Student: The target is a bacterial DUF1257 domain-containing protein: MSHIVRARVAVAYTDLELLKQALSGLGNVYQNEKLYRIGFGLTSERYELVLIDARNTENRLGFNLENGVYNMFVEDYGSSGVWTRDVSGKIADRYLAHHYAKQLKAENYNVSIVSQGDGTLEVIAEEVVW

The starting antibody Fv, numbered sequentially along each chain, is: VH: QVQLQESGPGLVKPSETLSLTCTVSGFSVTDYDLHWVRQAPGKGLEWLGVIESDGDTTYNTPFTSRLTISVDTSKNQFSLKLSSVTAADTAVYYCARADGRLIEHWGQGTLVTVSS VL: EIVLTQSPDFQSVTPKEKVTITCRASQSIGYNLHWYQQKPDQSPKLLIKHASELESGIPSRFSGSGSGTDFTLTINSLEAEDAATYYCQQTGTTPVTFGQGTKLEIK

The predicted pose of the binder on its target:
């Protein structure tokens, strides 16, 4: 049956503002909010940062800071599990895009991040010249 | 049709407990998140707290020791108790229904004056 | 706690003019910013939800924009009945907070 699990992720989410940016556009982003267990309803515990699917509020994933890393917590059962797996990949890619953009701006590039409409991003950078 | 109506004493003495009831119609108190908000005369809106559909409560920081929000499912009502009141608690009190944290329906408000 | 700071506190406005009210959040709240109208001796009424979504039954002269920390409520052609106090509210975290309010009066 349904339960919330700690997701295995390929990216170490260490920067809260970059993580908020990565989540923005994939749904509604809340702090100190509950997750949803298929078949049981809202969780009793709250998570530091929560993404809720704008089209189905039962689709949620959350993050808690542990040892300098925001660990992801998800429902992986049923249709919520399908949504979770799709969105998890997009979050990782978007986080890396924002991280890369931040580094380029610090190296004096003019940086644009362009949304592709499907949740993916393109980073466009142009070196600032005299 | 969604309606919320505050009721309770309009005058409360200092140090006593302010007690208000919100009677609702058009929905069940168990299906929504139920908020209390107040407004001192001539001042802005101040969020007091919420009781969620699962019975969980969250109170605004200044009120955590004095505020209780509860539900009476048999009467389809929810209530506010604010203990140890002072003149600073004089305000119009609103009950409200929300989807989560977003308040969508407000009661008409009731003025409570704290005075000797 | 997220502090919402509105600007201006007060504005006296000629009918038919464009009015802009701003709300700044002390930290990023995404699109979790909502606008309420409160006329004298009335309860607040929801105008705009999630920064830019017009609530059903609200006239199209009202619009909202912004995300993150900076948000704007616009009334494109002020009507006499728009004289009211306007509040922003955030739902990004608990406690829920409101801006201090912006009072609009008719000149």
């Amino acid at each position: 049956m349904s339960h919330i699990v700690r997701a295995r992720v390929a990216v170490a989410y260490t920067d809260l503002e970059l993580l908020k940016q990565a989540l923005s556009g994939l749904g509604n982003v809340y702090q100190n909010e509950k997750l949803y267990r298929i078949g049981f309803g809202l969780t009793s515990e709250r998570y530091e940062l929560v993404l809720i699917d704008a089209r189905n509020t039962e689709n949620r994933l959350g993050f808690n800071l542990e040892n300098g890393v925001y660990n992801m917590f998800v429902e992986d059962y049923g249709s919520s599990g399908v949504w979770t797996r799709d969105v998890s990949g997009k979050i990782a890619d978007r986080y890396l895009a924002h991280h890369y953009a931040k580094q380029l701006k610090a190296e004096n590039y003019n940086v644009s991040i362009v949304s592709q409409g499907d949740g993916t991003l393109e980073v466009i950078a142009e070196e600032v010249v005299w | 049709q969604v309606q919320l109506q505050e009721s309770g004493p309009g005058l409360v003495k200092p140090s006593e407990t302010l007690s208000l009831t919100c009677t609702v119609s058009g929905f069940s108190v168990t299906d929504y998140d139920l908020h209390w908000v107040r407004q001192a005369p001539g001042k802005g809106l101040e969020w007091l707290g919420v009781i969620e559909s699962d019975g969980d409560t969250t109170y605004n920081t200044p009120f955590t020791s004095r505020l209780t929000i509860s539900v009476d499912t048999s009467k389809n009502q929810f209530s506010l108790k604010l203990s140890s009141v002072t003149a600073a608690d004089t305000a119009v009190y609103y009950c409200a229904r929300a989807d989560g944290r977003l308040i969508e329906h407000w009661g008409q408000g009731t003025l409570v004056t704290v005075s000797s | 706690e997220i502090v919402l700071t509105q600007s201006p506190d007060f504005q006296s406005v000629t009918p038919k003019e464009k009015v802009t009210i701003t709300c700044r959040a002390s930290q990023s709240i995404g699109y979790n910013l909502h606008w309420y109208q409160q006329k004298p001796d009335q309860s607040p009424k929801l105008l705009i939800k999630h920064a830019s979504e017009l609530e059903s039954g609200i006239p199209s002269r009202f619009s909202g924009s912004g995300s993150g920390t900076d948000f704007t409520l616009t009334i494109n052609s002020l009507e006499a009945e728009d004289a009211a106090t306007y509040y922003c509210q955030q739902t990004g975290t608990t406690p829920v907070t409101f801006g201090q309010g912006t009072k609009l009066e008719i000149k």

Tutor: All structures and binding effects here are computed predictions that only experiments could confirm.

Student: With the start as the parent sequence, what does light Ser28→Gln + Thr93→Gln do?

Tutor: Light Ser28 grazes target Glu17, Lys20 and Gln31, while light Thr93 rests against that same Gln31. Predicted affinity falls sharply, and the variant has no reliable placement on the target. The longer side chains may crowd this patch, but neither swap can be blamed individually.

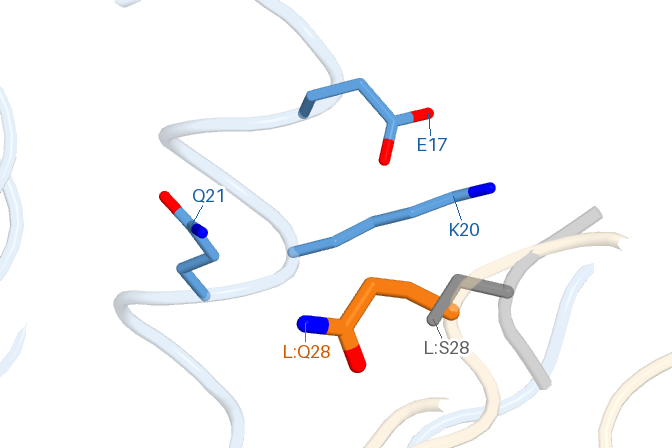
Light Ser28→Gln near target Glu17, Lys20 and Gln21, with the old side chain gray, the new one orange and target residues blue. Only one of the repeated predictions is pictured each time, with dashes for its possible hydrogen bonds; the discussion ignores those that don't recur across predictions.

Student: What about light His50→Val?

Tutor: This CDR-L2 histidine makes no consistent contact with the target. The swap is predicted to be harmful and leaves the binding geometry uncertain. The contacts do not explain why.

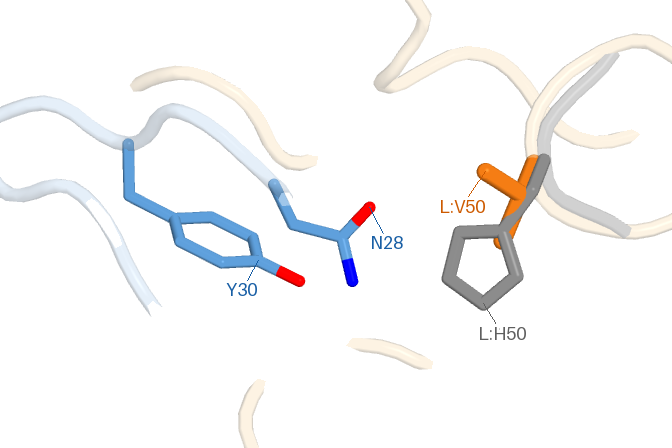
Light His50→Val, overlaid on the parent pose beside target Asn28 and Tyr30.

Student: And heavy Arg101→Pro + light Gly92→Asp?

Tutor: Heavy Arg101, in CDR-H3, hydrogen-bonds to the backbone of target Gln31 and Asn32, although it lies near the like charge of target Arg46. Light Gly92, in CDR-L3, bonds backbone to backbone with target Gln31. The modelled interface deteriorates, with no dependable arrangement emerging. Proline cannot donate arginine's hydrogen bonds, which may matter, but the aspartate could also contribute.

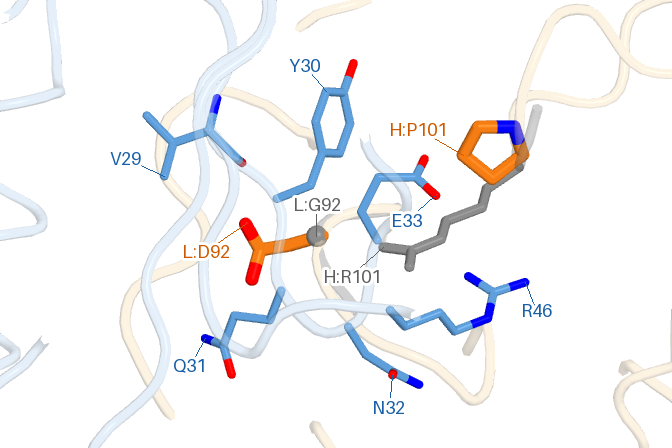
Heavy Arg101→Pro + light Gly92→Asp, overlaid on the parent pose near target Tyr30, Gln31 and Asn32.

Student: How does heavy Arg101→Pro + light Gly30→Tyr + light Tyr31→Ser + light Asn32→Asp fare?

Tutor: Besides the arginine, this alters CDR-L1, where light Gly30 has no regular partner, light Tyr31 brushes target Ser24, and light Asn32 hydrogen-bonds to the backbone of target Val29. The combination is predicted to be deleterious, and its placement is unclear. Removing side chains that hold the target's backbone is a plausible cause.

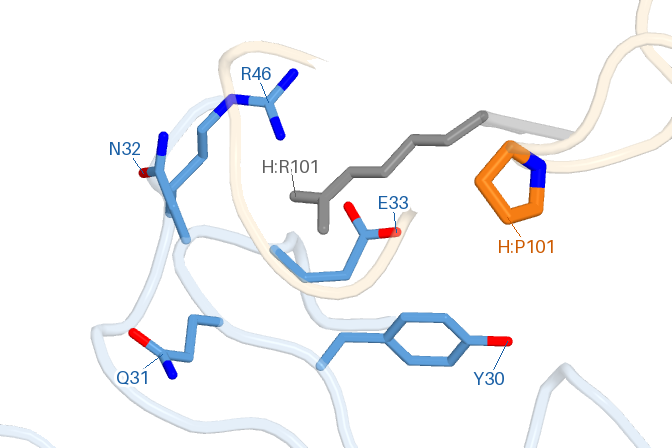
Heavy Arg101→Pro, overlaid on the parent pose near target Gln31, Asn32 and Arg46.

Student: What happens with light Tyr31→Glu + Gly92→Tyr?

Tutor: Light Tyr31 only skims target Ser24, and light Gly92 offers just its backbone bond to target Gln31. Predicted affinity rises greatly, and this variant becomes the parent sequence.

Light Tyr92 keeps the bond and nestles against target Lys20, Val29, Tyr30, Gln31 and Leu49, while light Glu31 still only skims target Ser24. Nearby, hydrogen bonds form from the light Ser28 backbone to target Lys20 and from light Thr93 to target Gln31. Those from light Gln27 to target Gln31 and light Thr94 to target Asn32 disappear. The ring plausibly fills space between helix and strands that glycine leaves empty, though the paired swaps cannot be separated.

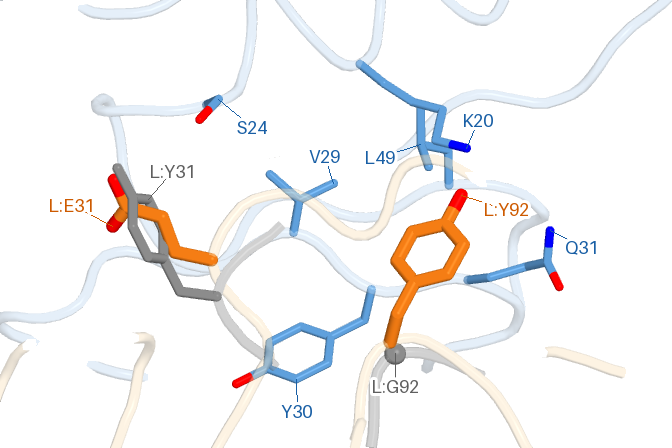
Light Gly92→Tyr + Tyr31→Glu with target Lys20, Ser24, Val29, Tyr30, Gln31 and Leu49.

Student: What does light Thr93→Asn change?

Tutor: The threonine lies against target Gln31 and hydrogen-bonds to it. The swap is predicted to be neutral, so the parent sequence stays. Asparagine preserves both interactions and adds a hydrogen bond to target Asn32, which may merely replace a bond to water.

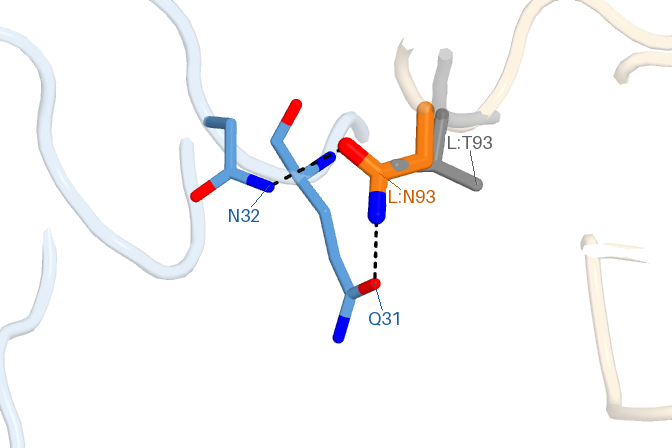
Light Thr93→Asn beside target Gln31 and Asn32.

Student: What about heavy Arg101→Ala alone?

Tutor: The arginine still holds the backbone of target Gln31 and Asn32. The modelled interface deteriorates severely, and no trustworthy binding geometry remains. Alanine's methyl group cannot make those hydrogen bonds, and their loss appears to outweigh any relief from repulsion by target Arg46.

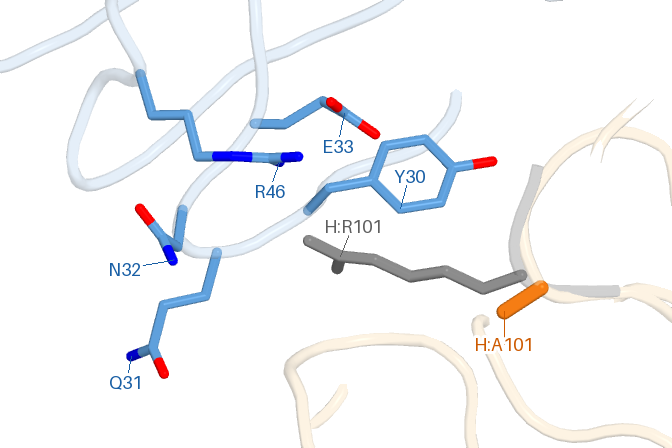
Heavy Arg101→Ala, overlaid on the parent pose near target Gln31, Asn32 and Arg46.

Student: And heavy Arg101→Val?

Tutor: This trades the same backbone-binding arginine for a branched, nonpolar side chain. It is predicted to be very harmful, again leaving the placement unresolved. Somewhat more hydrophobic bulk seems no substitute for reach and hydrogen-bond donors.

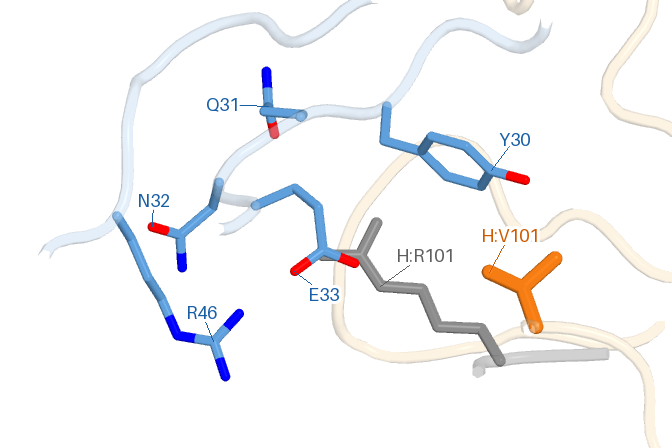
Heavy Arg101→Val, overlaid on the parent pose near target Tyr30, Gln31 and Asn32.

Student: How does light Tyr92→Trp compare?

Tutor: The tyrosine covers target Lys20, Val29, Tyr30, Gln31 and Leu49. Predicted affinity falls, so tyrosine stays. Tryptophan touches the same residues and retains the backbone bond, so the contacts alone give no explanation. Its larger double ring may fit less comfortably.

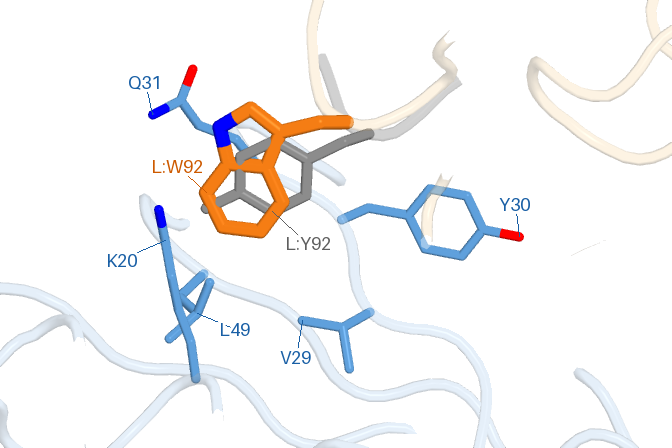
Light Tyr92→Trp among target Lys20, Val29, Tyr30, Gln31 and Leu49.

Student: What happens with heavy Arg101→Lys?

Tutor: Arginine meets the backbone of target Gln31 and Asn32 with a positive side chain, and lysine carries the same charge. Predicted affinity falls steeply, with no convincing bound arrangement. Charge alone is apparently insufficient: arginine's flat guanidinium group reaches farther and spreads its donors in a way lysine's single amine cannot.

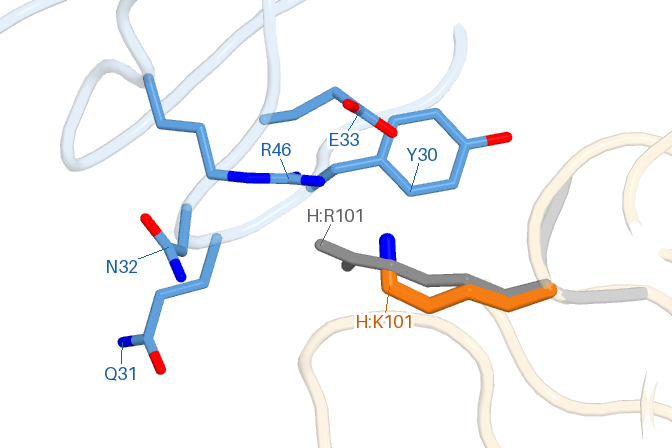
Heavy Arg101→Lys, overlaid on the parent pose near target Gln31, Asn32 and Glu33.

Student: What about heavy Leu34→Asn + light Glu55→Leu + light Tyr92→Phe + light Thr93→Asn?

Tutor: Heavy Leu34 in CDR-H1 and light Glu55 in CDR-L2 have no lasting target contacts. Light Tyr92 occupies the patch around target Val29, and light Thr93 bonds to target Gln31. The set is predicted to be beneficial, and all four swaps enter the parent sequence.

Light Phe92 and Asn93 reproduce their predecessors' contacts, and the other two positions remain disengaged. The tyrosine hydroxyl looks dispensable, but the contacts do not account for the gain, and no single swap can claim it.

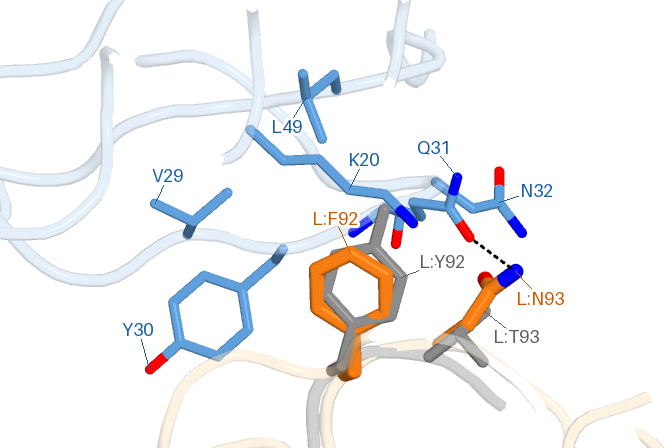
Light Tyr92→Phe + Thr93→Asn with target Lys20, Val29, Tyr30, Gln31, Asn32 and Leu49.

Student: What does light Thr91→Asp do?

Tutor: This CDR-L3 threonine makes only glancing contact with target Tyr30. The modelled interface improves, and the swap is carried forward. Aspartate itself hardly engages the target either, but heavy Arg101 now leans on target Tyr30 and forms a salt bridge with target Glu33. The effect seems indirect, with the new negative charge perhaps helping to position the arginine.

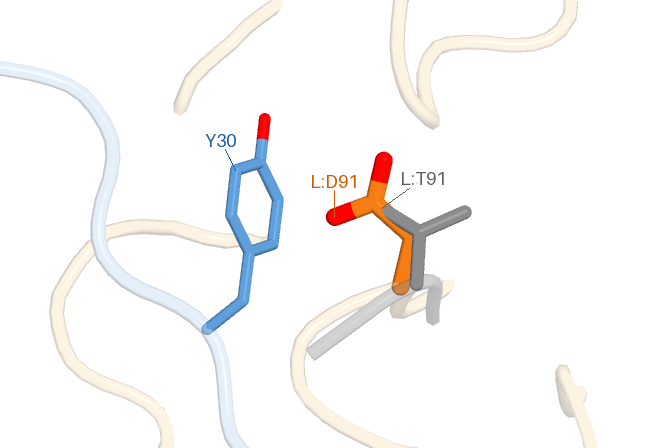
Light Thr91→Asp beside target Tyr30.

Student: And heavy Ser53→Arg + heavy Asp56→Ser + light His50→Tyr + light Phe92→Val?

Tutor: In CDR-H2, heavy Ser53 grazes target Leu42, and heavy Asp56 forms salt bridges with target Lys34 and Arg46. Light His50 now brushes target Asn28, while light Phe92 covers the patch around target Val29. This variant is predicted to be deleterious.

Heavy Arg53 adds no firm contact, and heavy Ser56 manages only a hydrogen bond to target Lys34. Light Tyr50 gains packing against target Asn28 and a hydrogen bond to target Tyr30, but light Val92 no longer covers target Lys20, Val29 or Leu49. Heavy Arg101 also loses its contacts with target Tyr30 and Glu33, and light Ser28 its bond to target Lys20. The lost packing and charge pairing probably outweigh the gains, which include a restored bond from light Gln27 to target Gln31.

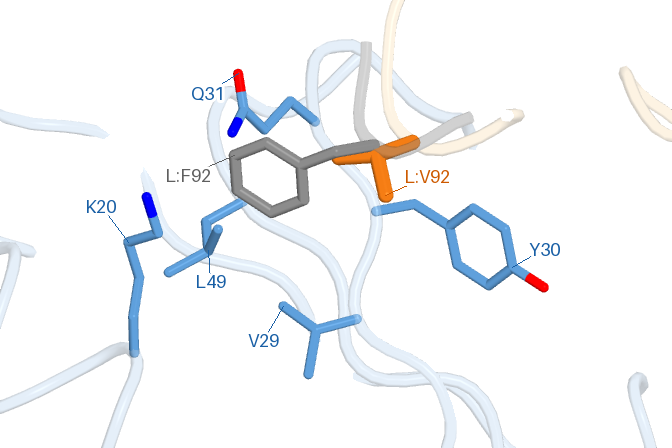
Light Phe92→Val among target Lys20, Val29, Tyr30, Gln31 and Leu49.

Student: How does light Gly30→Val fare?

Tutor: The glycine has no persistent contact with the target. Predicted affinity rises, making this variant the parent sequence. Valine settles against target Lys20, Ser24 and Val29, and neighbouring light Glu31 gains a hydrogen bond to target Ser24. A compact nonpolar side chain likely extends the surface already buried by light Phe92.

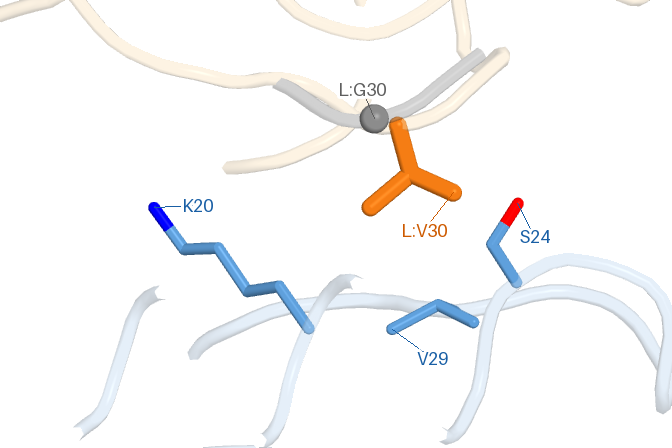
Light Gly30→Val with target Lys20, Ser24 and Val29.

Student: What about light Gln27→Asp?

Tutor: This CDR-L1 glutamine just reaches target Lys20 and Gln31. Predicted affinity is essentially unchanged, and the swap is not kept. Aspartate forms a salt bridge with target Lys20 but also approaches the negative target Glu17, so attraction and repulsion may cancel.

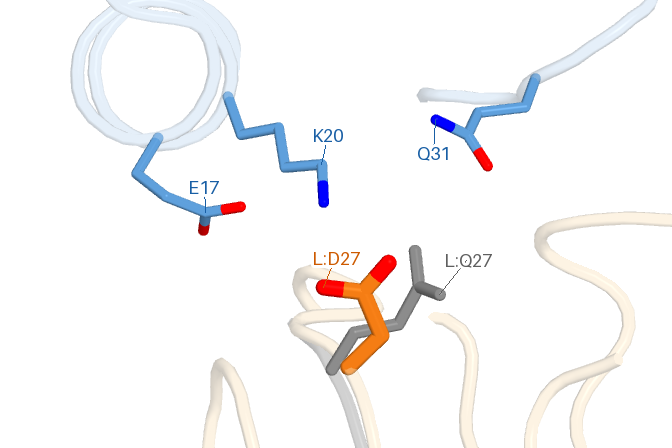
Light Gln27→Asp near target Glu17, Lys20 and Gln31.

Student: What comes of heavy Thr58→Asn + light Val30→Tyr + light Asp91→Gly + light Asn93→Thr?

Tutor: Heavy Thr58 skims target Arg46, and light Val30 sits against target Lys20, Ser24 and Val29. Light Asp91 grazes target Tyr30, and light Asn93 bonds to target Gln31. The modelled interface deteriorates greatly.

The swapped light positions keep their partners, while heavy Asn58 has no regular one. Elsewhere, heavy Arg101 stops packing against target Tyr30 and Glu33, light Ser28 loses its bond to target Lys20, and heavy Glu52 nears the like charge of target Glu33. This fits the idea that light Asp91 supports the arginine, though the bulkier light Tyr30 or the other swaps could share the blame.

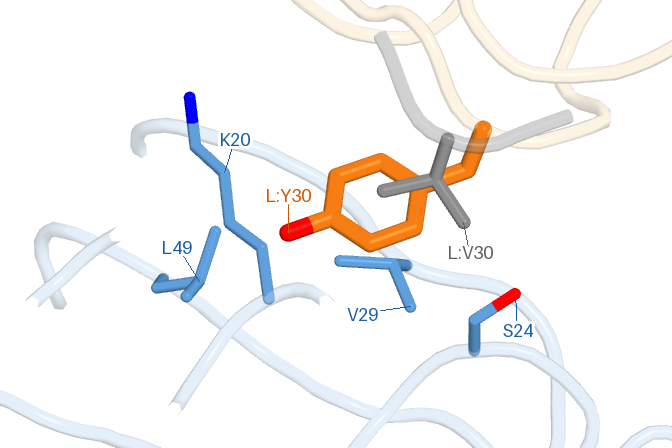
Light Val30→Tyr with target Lys20, Ser24, Val29 and Leu49.

Student: And heavy Asp56→Gly + heavy Arg101→Phe + light Ser28→Thr + light Phe92→Tyr?

Tutor: Heavy Asp56 pairs with target Lys34 and Arg46, and heavy Arg101 engages the target from Tyr30 through Glu33. The light Ser28 backbone bonds to target Lys20, part of the patch under light Phe92. The combination is predicted to be strongly deleterious, and the variant cannot be placed reliably. Losing the arginine is a likely cause, given its single swaps, and removing the aspartate's charge may add to the damage.

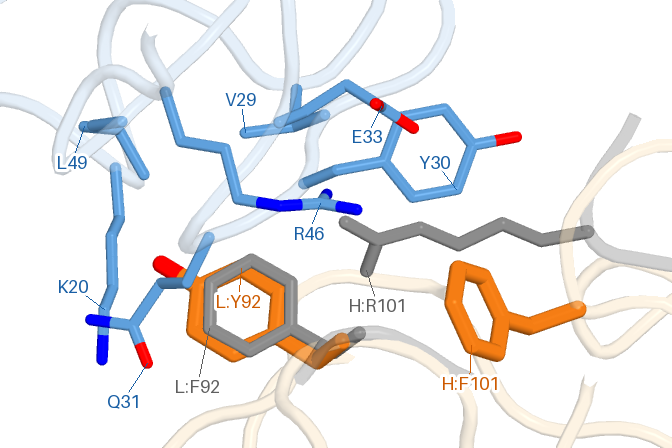
Light Phe92→Tyr + heavy Arg101→Phe, overlaid on the parent pose near target Lys20, Tyr30, Gln31 and Glu33.

Student: Which variant comes out best overall?

Tutor: It carries heavy Leu34→Asn together with light Gly30→Val + Tyr31→Glu + Glu55→Leu + Thr91→Asp + Gly92→Phe + Thr93→Asn. Its predicted affinity is far above that of the start, and its interface is modelled with confidence.

Its sequence is: VH: QVQLQESGPGLVKPSETLSLTCTVSGFSVTDYDNHWVRQAPGKGLEWLGVIESDGDTTYNTPFTSRLTISVDTSKNQFSLKLSSVTAADTAVYYCARADGRLIEHWGQGTLVTVSS VL: EIVLTQSPDFQSVTPKEKVTITCRASQSIVENLHWYQQKPDQSPKLLIKHASELLSGIPSRFSGSGSGTDFTLTINSLEAEDAATYYCQQDFNTPVTFGQGTKLEIK

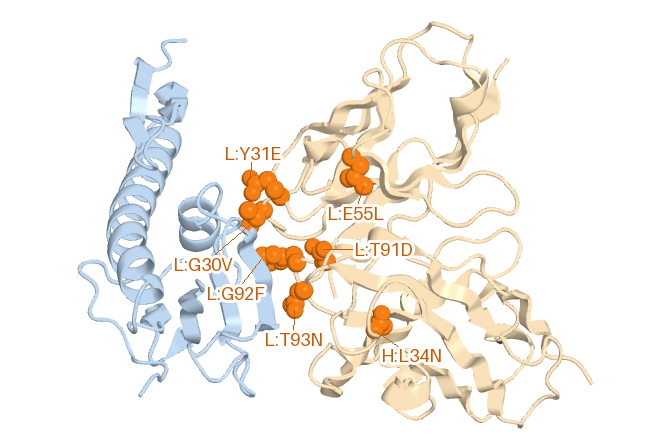
The whole final complex, with the target pale blue, the binder pale orange and side chains that differ from the start as orange spheres.

Student: What does this target want from a binder?

Tutor: The predictions favor hydrogen bonds to the backbone of the target strand around Val29 to Asn32, supplied by heavy Arg101, light Asn32 and the backbone of light position 92. They also favor a single aromatic ring, phenylalanine or tyrosine, at light 92, with a compact valine at light 30 extending the packing. Aspartate at light 91 appears to support heavy Arg101, and either threonine or asparagine at light 93 can bond to target Gln31. Acidic heavy Glu52, Asp54 and Asp56 complement the basic patch of target Lys34 and Arg46, although no variant isolates their value.

The predictions argue against replacing heavy Arg101, even with lysine, and against tryptophan at light 92 or valine at light 50. Less certainly, since the evidence comes from combined swaps, they discourage shrinking light 92 or removing the charge of heavy Asp56.